Antibody Fv variants against ferrous iron transport protein A from Flavobacteriaceae

Target sequence: MTHSTKKYISDLEEGQKAIIKDIDIDCIPLKIIELGCFPGAEVEMIQKATFNDPLYINIDGTYLSIRKEMAALIEIDNK

Starting Fv, numbered sequentially along each chain: VH: QVQLVQSGAEVKKPGASVKVSCKAFGYTFTDYAIHWVRQAPGQGLEWVGWILPKKGITNYAQKFQGRVTMTRDTSISTAYMELSRLRSDDTAVYYCARLLNYDDEQEIWGQGTMVTVSS VL: DIQMTQSPSSVSASVGDRVTIACRASESIYSSLNWYQQRPGKAPQLLIYAASNLESGVPSRFSGSGSGTDFTLTINSLQPEDFATYYCQQDVISPWTFGGGTKLEIK

Predicted complex (target, then binder):
Amino acid sequence: MTHSTKKYISDLEEGQKAIIKDIDIDCIPLKIIELGCFPGAEVEMIQKATFNDPLYINIDGTYLSIRKEMAALIEIDNK
Amino acid sequence: QVQLVQSGAEVKKPGASVKVSCKAFGYTFTDYAIHWVRQAPGQGLEWVGWILPKKGITNYAQKFQGRVTMTRDTSISTAYMELSRLRSDDTAVYYCARLLNYDDEQEIWGQGTMVTVSS
Amino acid sequence: DIQMTQSPSSVSASVGDRVTIACRASESIYSSLNWYQQRPGKAPQLLIYAASNLESGVPSRFSGSGSGTDFTLTINSLQPEDFATYYCQQDVISPWTFGGGTKLEIK
């Protein structure tokens, strides 16, 4: 039980990978889903800005930048 | 002092290429993305893409995919944007920027580079 | 791409007036909306980030509000240096997109 805390894309450190677990499609722009950000996709943290905003990530081979506020809404697996 | 200094104005013919430089001063160049934004005369702002100087990773607006190449030389803290197969509607001022807008760090823009494409 | 619609396209006003400028996103961008000022011949300058936060050195007569899709820039008690073009811009996800601009002219 010590490591069962929910994690989000914003929690990744540089070089870490995870699988997107859940997205509330009513809460995020459809553009994000169109770019491949959906359950089952693999995300990698590429680079964090000085105070971790914005985030530069890769989702299944696509590089993009995303606001930390939005990345904090995208749940990932706790692996 | 933190600043971005761009190369001088360019005049090009249709079909040519242009390479604009953007030299960073006063901060750790590899810690921040460099964005490129252009503005045609009398028009609004248009995002071209970004480069992450540490690894050279890029992301381009779809409109420019296949014509734009962003590179950098970390040894001289300089980013480059090259645009090929120029057309007259590529005439614009091209800006580089360090777009960091949270906490105590200011967003920094270069002075702009006018690129004129005419026959 | 997330479309940013800005209105009005131009406004005439006098020193001391209060001006509001609207920006609408085609999808919710939460609070990831920035406002820029651009004077003729100069690079854009960030005024407001994350919808309502003033960038360092920006006078308090500027304010931003809104979230989701509808945002407003307000300038209270206009000064001569405020006559410029103003752009909204979303940075929730790349590609980053700008509004068409609002030119603020002296009456």

Every structure and every verdict on binding here was computed rather than measured.

Design 1. VH D103N + VL S94Y changed an aspartate that lay against target F51 and a serine hydrogen-bonded to both the backbone and side chain of target S65. The pair was predicted to be strongly unfavorable for binding, so the starting Fv remained the incumbent. No reliable binding geometry emerged. Tyrosine may have been too large to sit beside target S65, although neither substitution was isolated.

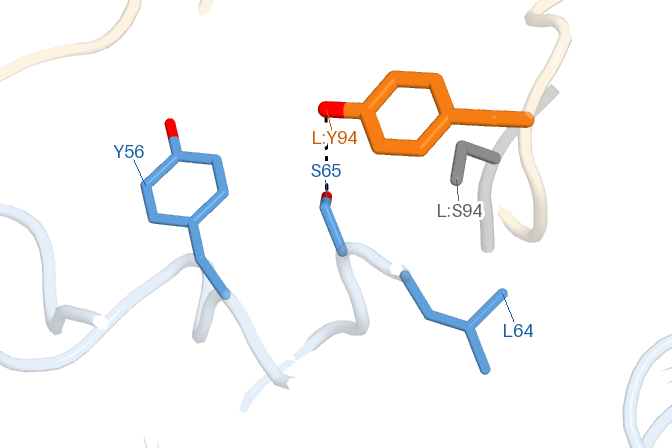
VL S94Y, with the old side chain in gray, the new one in orange, and target Y56, L64 and S65 in blue. Only one of the repeated predictions is pictured each time, with dashes for its possible hydrogen bonds; a bond that most other predictions lack is treated as absent in the text.

Design 2. In VH L52Q + VH N101D + VL V92Y, the original leucine touched target Q47 and Y56, the asparagine had no consistent partner, and the valine contacted target M70 while sharing a backbone hydrogen bond with R67. The takeaway was that predicted binding deteriorated sharply. The Fv could not be placed with confidence. Lost hydrophobic contact at VH 52 and crowding at VL 92 were both plausible causes.

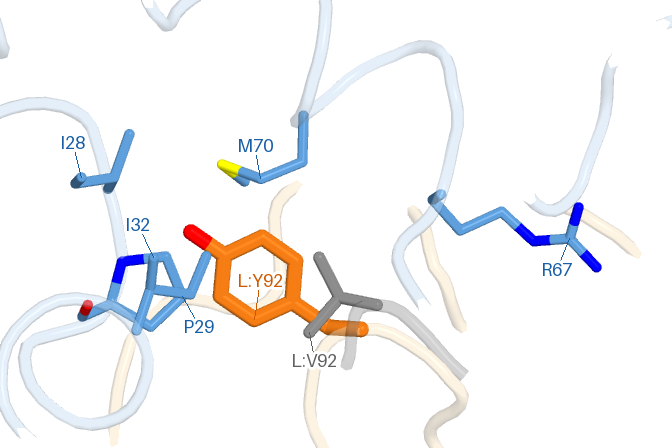
VL V92Y superimposed on the earlier design's pose, near target P29, I32, R67 and M70.

Design 3. VH T30Y + VL S94L replaced a threonine that grazed target Q47 and the serine bonded to target S65. Modelled affinity was logged as much worse. The complex was too uncertain to assign contacts, but this second setback with a larger residue at VL 94 suggested limited room there.

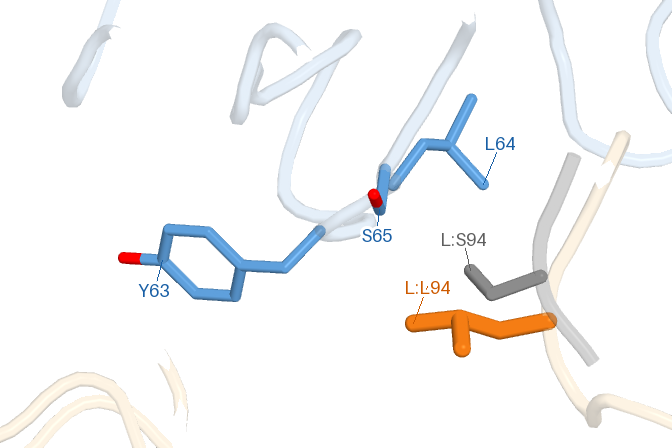
VL S94L beside target Y63, L64 and S65.

Design 4. VH D31S + VL S94V altered an aspartate at the fringe of target Q47 and, again, the serine paired with target S65. The expected effect on affinity was highly detrimental. No dependable pose resulted. Valine lacks a hydroxyl and branches close to the backbone, which may have suited these particular surroundings poorly.

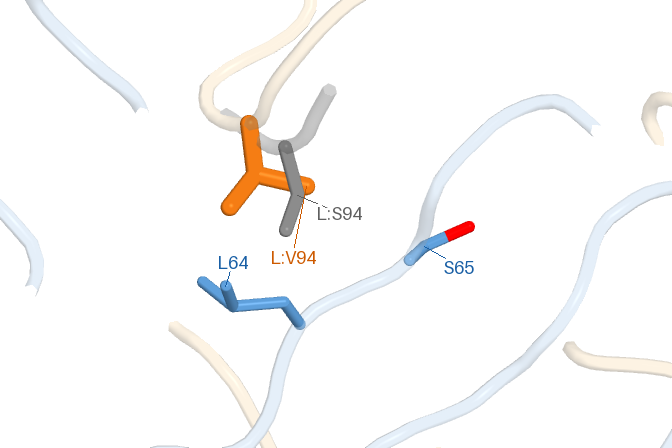
VL S94V beside target L64 and S65.

Design 5. VH D103L + VL Y30V changed the aspartate next to target F51 and a tyrosine that covered target C27, E69, M70 and L73 and hydrogen-bonded to the C27 backbone. The incumbent was predicted to remain the better binder. The variant's placement was unresolved, though valine was possibly too short to cover that largely nonpolar patch.

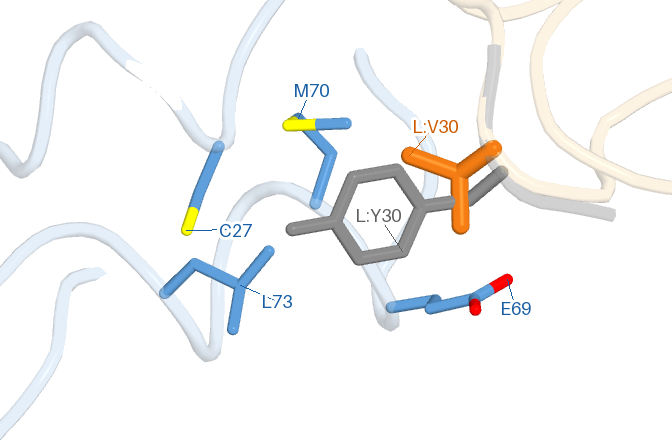
VL Y30V superimposed on the earlier design's pose, with target C27, E69, M70 and L73.

Design 6. VL Y30L alone replaced the same tyrosine over target C27, E69, M70 and L73. Relative to the incumbent, it was predicted to bind better, and it was carried forward. Leucine gave up target C27 but kept the other partners, while VL S31 and S32 gained hydrogen bonds to target E69. A slimmer hydrophobic side chain probably let the loop settle against the helix while still reaching its nonpolar face.

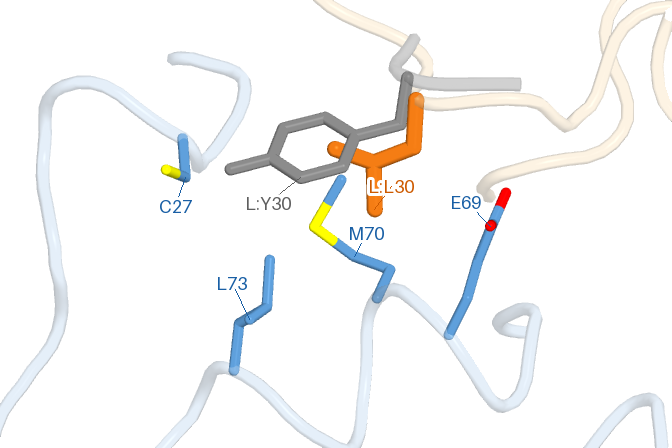
VL Y30L among target C27, E69, M70 and L73.

Design 7. VH D31S + VL S94V + VL W96L changed the aspartate skirting target Q47, the serine bonded to target S65, and a tryptophan that only brushed S65. The combination was computed to be neutral for binding and was not kept. VL V94 retained the backbone pairing with target S65 and leaned on L64, while VL I93 shifted from target L64 to I66. VH S31 stayed peripheral, and VL L96 found no regular partner. The contrast with design 4 suggested that tolerance of valine depended on the smaller residue at VL 96, the inherited VL L30, or both.

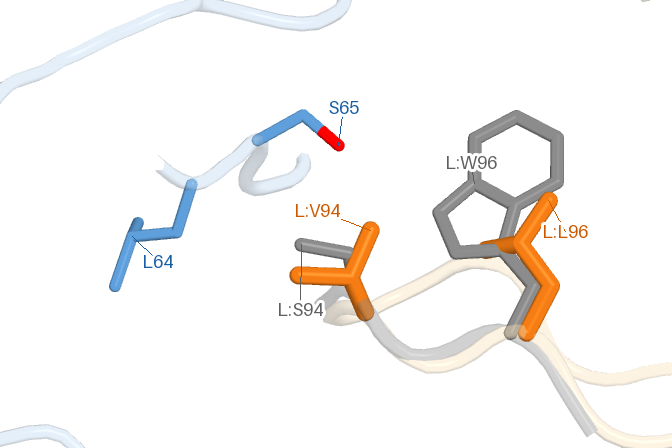
VL S94V + VL W96L near target L64 and S65.

Design 8. VH D103F + VL V92L replaced the aspartate against target F51 and the valine that met target M70 and the R67 backbone. The upshot was that predicted binding held steady, and the incumbent stayed. VH F103 still touched target F51. VL L92 kept the valine's contacts and reached target P29 and E69, but VL E27 lost its hydrogen bond to the target K31 backbone. The gains and losses may have cancelled.

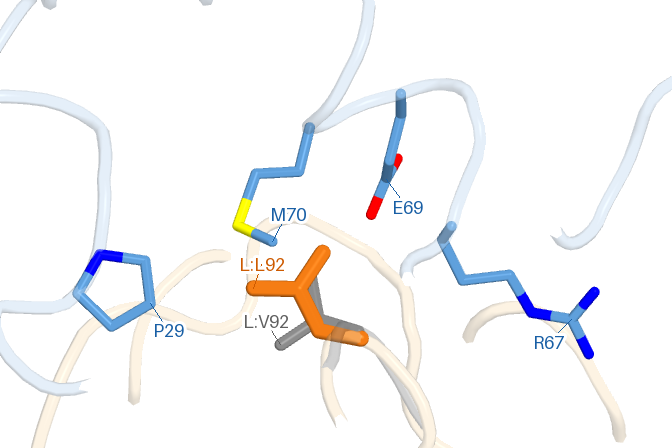
VL V92L with target P29, R67, E69 and M70.

Design 9. VH N101Y enlarged a residue in marginal contact with target A49, T50, D53 and P54. Computed affinity was logged as maintained, and the substitution was set aside. The ring rested on target P54, and VH Y102 picked up target F51. These added contacts apparently brought little net benefit.

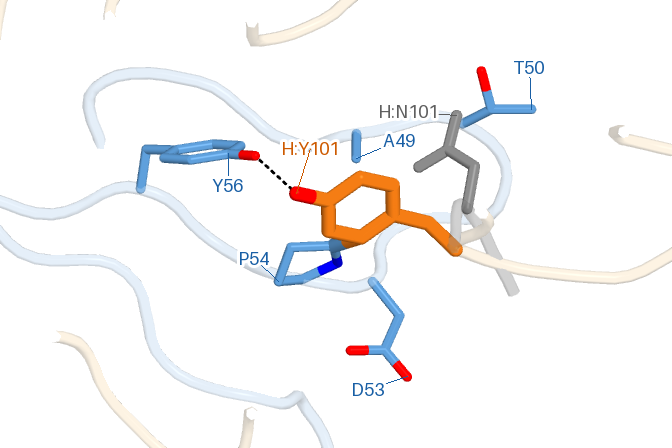
VH N101Y near target A49, T50, D53 and P54.

Design 10. VH A33L lengthened an alanine that sat against target Y56. The predicted effect on affinity was detrimental. Leucine still touched target Y56, but VH W50 lost both its contact with that ring and its hydrogen bond to target S65. The extra bulk probably displaced the tryptophan, a cost that new contacts elsewhere with target I46 and I66 did not repay.

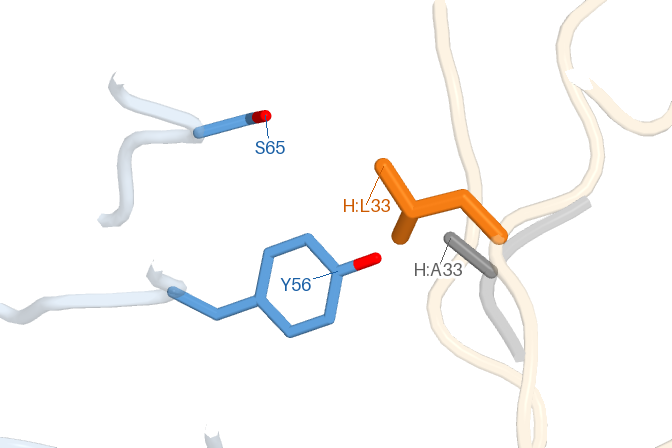
VH A33L beside target Y56 and S65.

Design 11. VH A33S + VH Y102N + VL L30T changed the alanine at target Y56, a tyrosine that touched target D53 and hydrogen-bonded to R67, and the leucine on target E69, M70 and L73. The incumbent was expected to stay the better binder. VH S33 and VL T30 formed hydrogen bonds to target Y56 and E69, respectively. However, VH N102 traded the tyrosine's partners for target F51, VL T30 no longer reached target M70 or L73, and VL S31 lost its bonds to E69. The new polar contacts seemed a poor exchange.

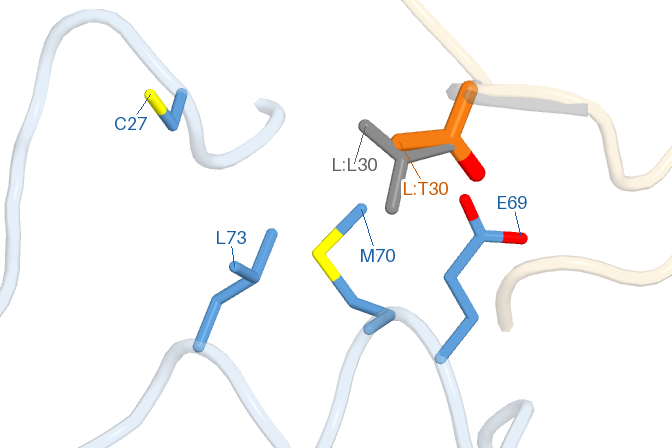
VL L30T with target C27, E69, M70 and L73.

Design 12. VH L52Y + VH N101A replaced the leucine against target Q47 and Y56 and the asparagine loosely adjoining target A49, T50, D53 and P54. Relative to the incumbent, the design was predicted to bind far worse. It yielded no trustworthy arrangement. As in design 2, losing the leucine's fit was a possible cause, but VH 101 had changed on both occasions.

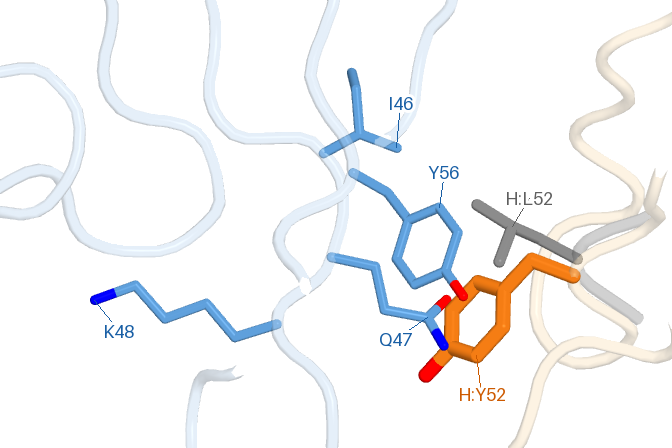
VH L52Y superimposed on the earlier design's pose, near target I46, Q47, K48 and Y56.

Design 13. VH L99E + VH D104N changed a leucine with no persistent target contact and an aspartate that skimmed target F51. The pair was predicted to be favorable for binding and became the incumbent. VH E99 lay along target P54 and Y56 and hydrogen-bonded to Y56, while VH N104 made no lasting contact. A carboxylate is a good acceptor for a tyrosine hydroxyl, which may have outweighed losses such as the bond from VH W50 to target S65. Neither substitution was tested alone.

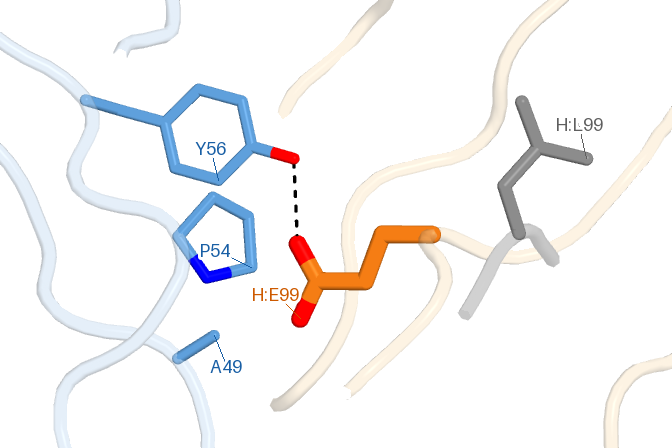
VH L99E with target A49, P54 and Y56.

Design 14. VH D103Y + VL L30K replaced the aspartate at target F51 and the leucine spanning target E69, M70 and L73. The takeaway was a steep deterioration in modelled binding. VH Y103 kept the F51 contact. VL K30 touched target E69 and L73 but formed no salt bridge and lost M70, and VL S31 and S32 lost hydrogen bonds to E69. Despite its complementary charge, lysine probably unseated the loop.

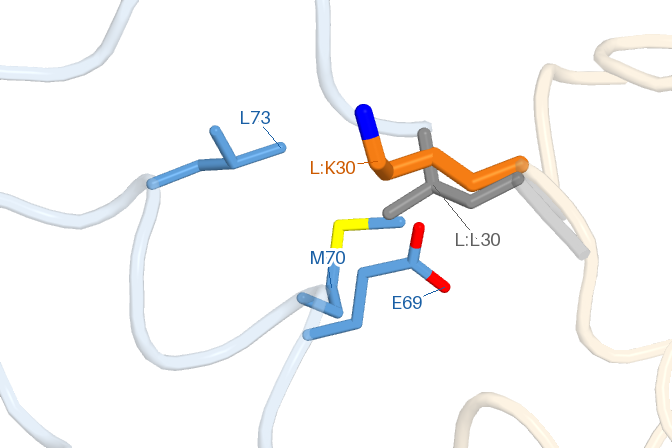
VL L30K beside target E69, M70 and L73.

Design 15. VH K55N + VH D103E + VL V92L altered a lysine just within reach of target I46, the aspartate on target F51, and the valine at target M70 and R67. Predicted affinity was logged as improved, and all three were carried forward. VH N55 remained peripheral, and VH E103 stayed on F51. VL L92 again extended to target P29 and E69, while VL I93 gained target M70. Fuller hydrophobic packing may have helped, but the same leucine appeared in the neutral design 8, so it could not take sole credit.

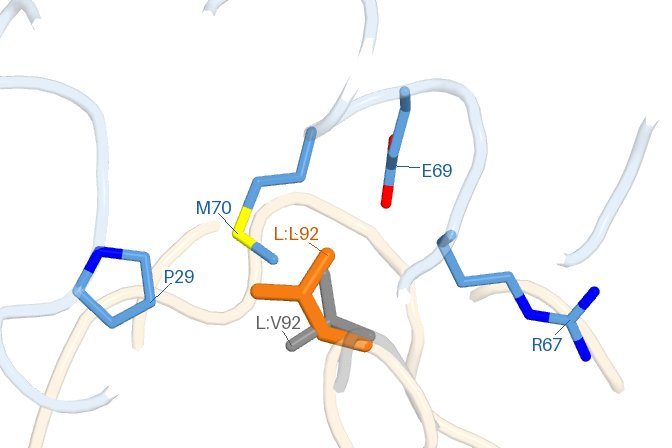
VL V92L among target P29, R67, E69 and M70.

Design 16. VL I29V + VL S94T changed an isoleucine in faint contact with target E69 and the serine hydrogen-bonded to target S65. The computed effect on affinity was beneficial, making this the incumbent. VL V29 stayed marginal, while VL T94 kept the bonds to the S65 backbone and exchanged the bond to its side chain for close packing. VH H35 gained a hydrogen bond to target Y56, and VH N59 settled against target Y63. Threonine plausibly fitted by retaining a hydroxyl while adding only a methyl, though its contribution was not isolated.

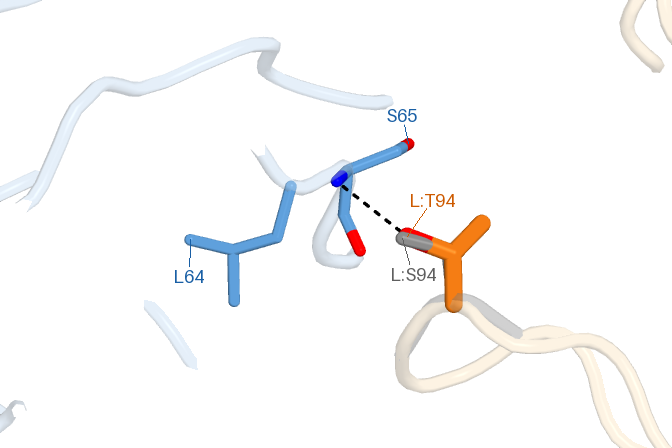
VL S94T beside target L64 and S65.

Design 17. VL L30D + VL L92G removed two leucines that both touched target E69 and M70, the latter also meeting P29 and R67. The incumbent was predicted to be by far the better binder. VL D30 put a negative charge beside target E69, VL G92 kept only the backbone bond to target R67, and VL I93 lost target K31 and I66. Repulsion and lost hydrophobic cover probably both contributed.

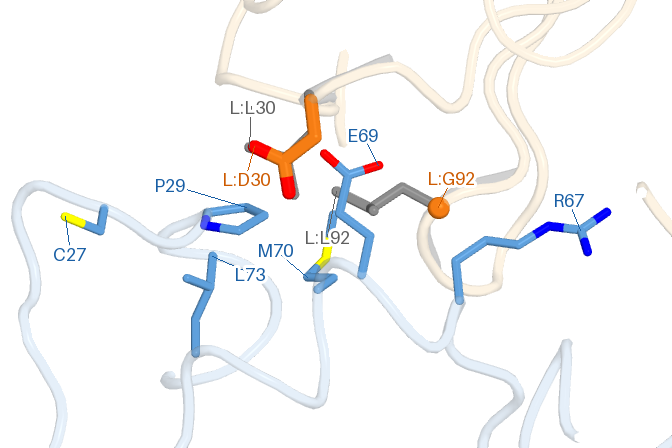
VL L30D + VL L92G near target P29, R67, E69 and M70.

Design 18. VH I57F + VH N101W replaced an isoleucine on target Y63 and an asparagine that by now hydrogen-bonded to the backbone of target T50 and D53. Relative to the incumbent, the design was expected to bind worse. VH F57 added target I46, but VH W101 merely lay against target T50, without those bonds. VH H35 and N59 also lost their hold on target Y56 and Y63. The larger rings may have shifted VH, and gains such as a salt bridge from VH K54 to target E14 did not compensate.

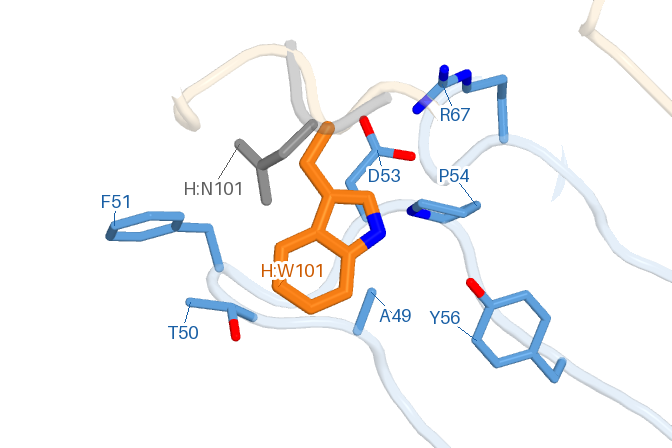
VH N101W near target T50, F51, D53 and P54.

Design 16 was the best overall, with a confidently modelled interface and far better predicted binding than the start. It carried VH K55N + L99E + D103E + D104N and VL I29V + Y30L + V92L + S94T.

Final sequence: VH: QVQLVQSGAEVKKPGASVKVSCKAFGYTFTDYAIHWVRQAPGQGLEWVGWILPKNGITNYAQKFQGRVTMTRDTSISTAYMELSRLRSDDTAVYYCARELNYENEQEIWGQGTMVTVSS VL: DIQMTQSPSSVSASVGDRVTIACRASESVLSSLNWYQQRPGKAPQLLIYAASNLESGVPSRFSGSGSGTDFTLTINSLQPEDFATYYCQQDLITPWTFGGGTKLEIK

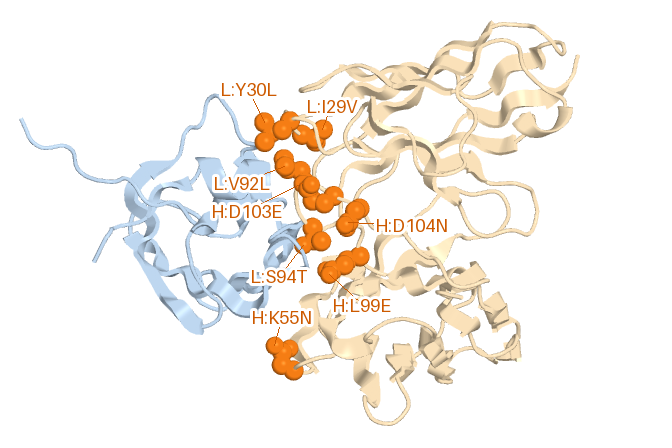
The whole final complex, with the target in pale blue, the Fv in pale orange, and side chains that differ from the start as orange spheres.

On VL, the predictions favored leucines at 30 and 92 around target M70, with S31 and S32 hydrogen-bonding to target E69. Leucine at VL 30 was the only gain isolated by a single substitution. The favored interface also had VL D91 and D1 in salt bridges with target R67 and K31, respectively, VL I93 on the hydrophobic surface around target I32 and I66, and a small hydroxyl-bearing residue at VL 94 along the target S65 backbone.

On VH, they favored surrounding target Y56 with a small residue at 33, hydrophobic W50 and L52, and the hydrogen-bonding partners H35 and E99. VH I57 and N59 held target Y63, and VH N101 bonded to the backbone of target T50 and D53, where aromatic replacements showed no advantage.

The predictions disfavored bulk at VH 33. With less certainty, because the substitutions came in combinations, they also disfavored short or charged residues at VL 30, glycine or tyrosine at VL 92, large residues at VL 94, and replacing VH L52 or Y102.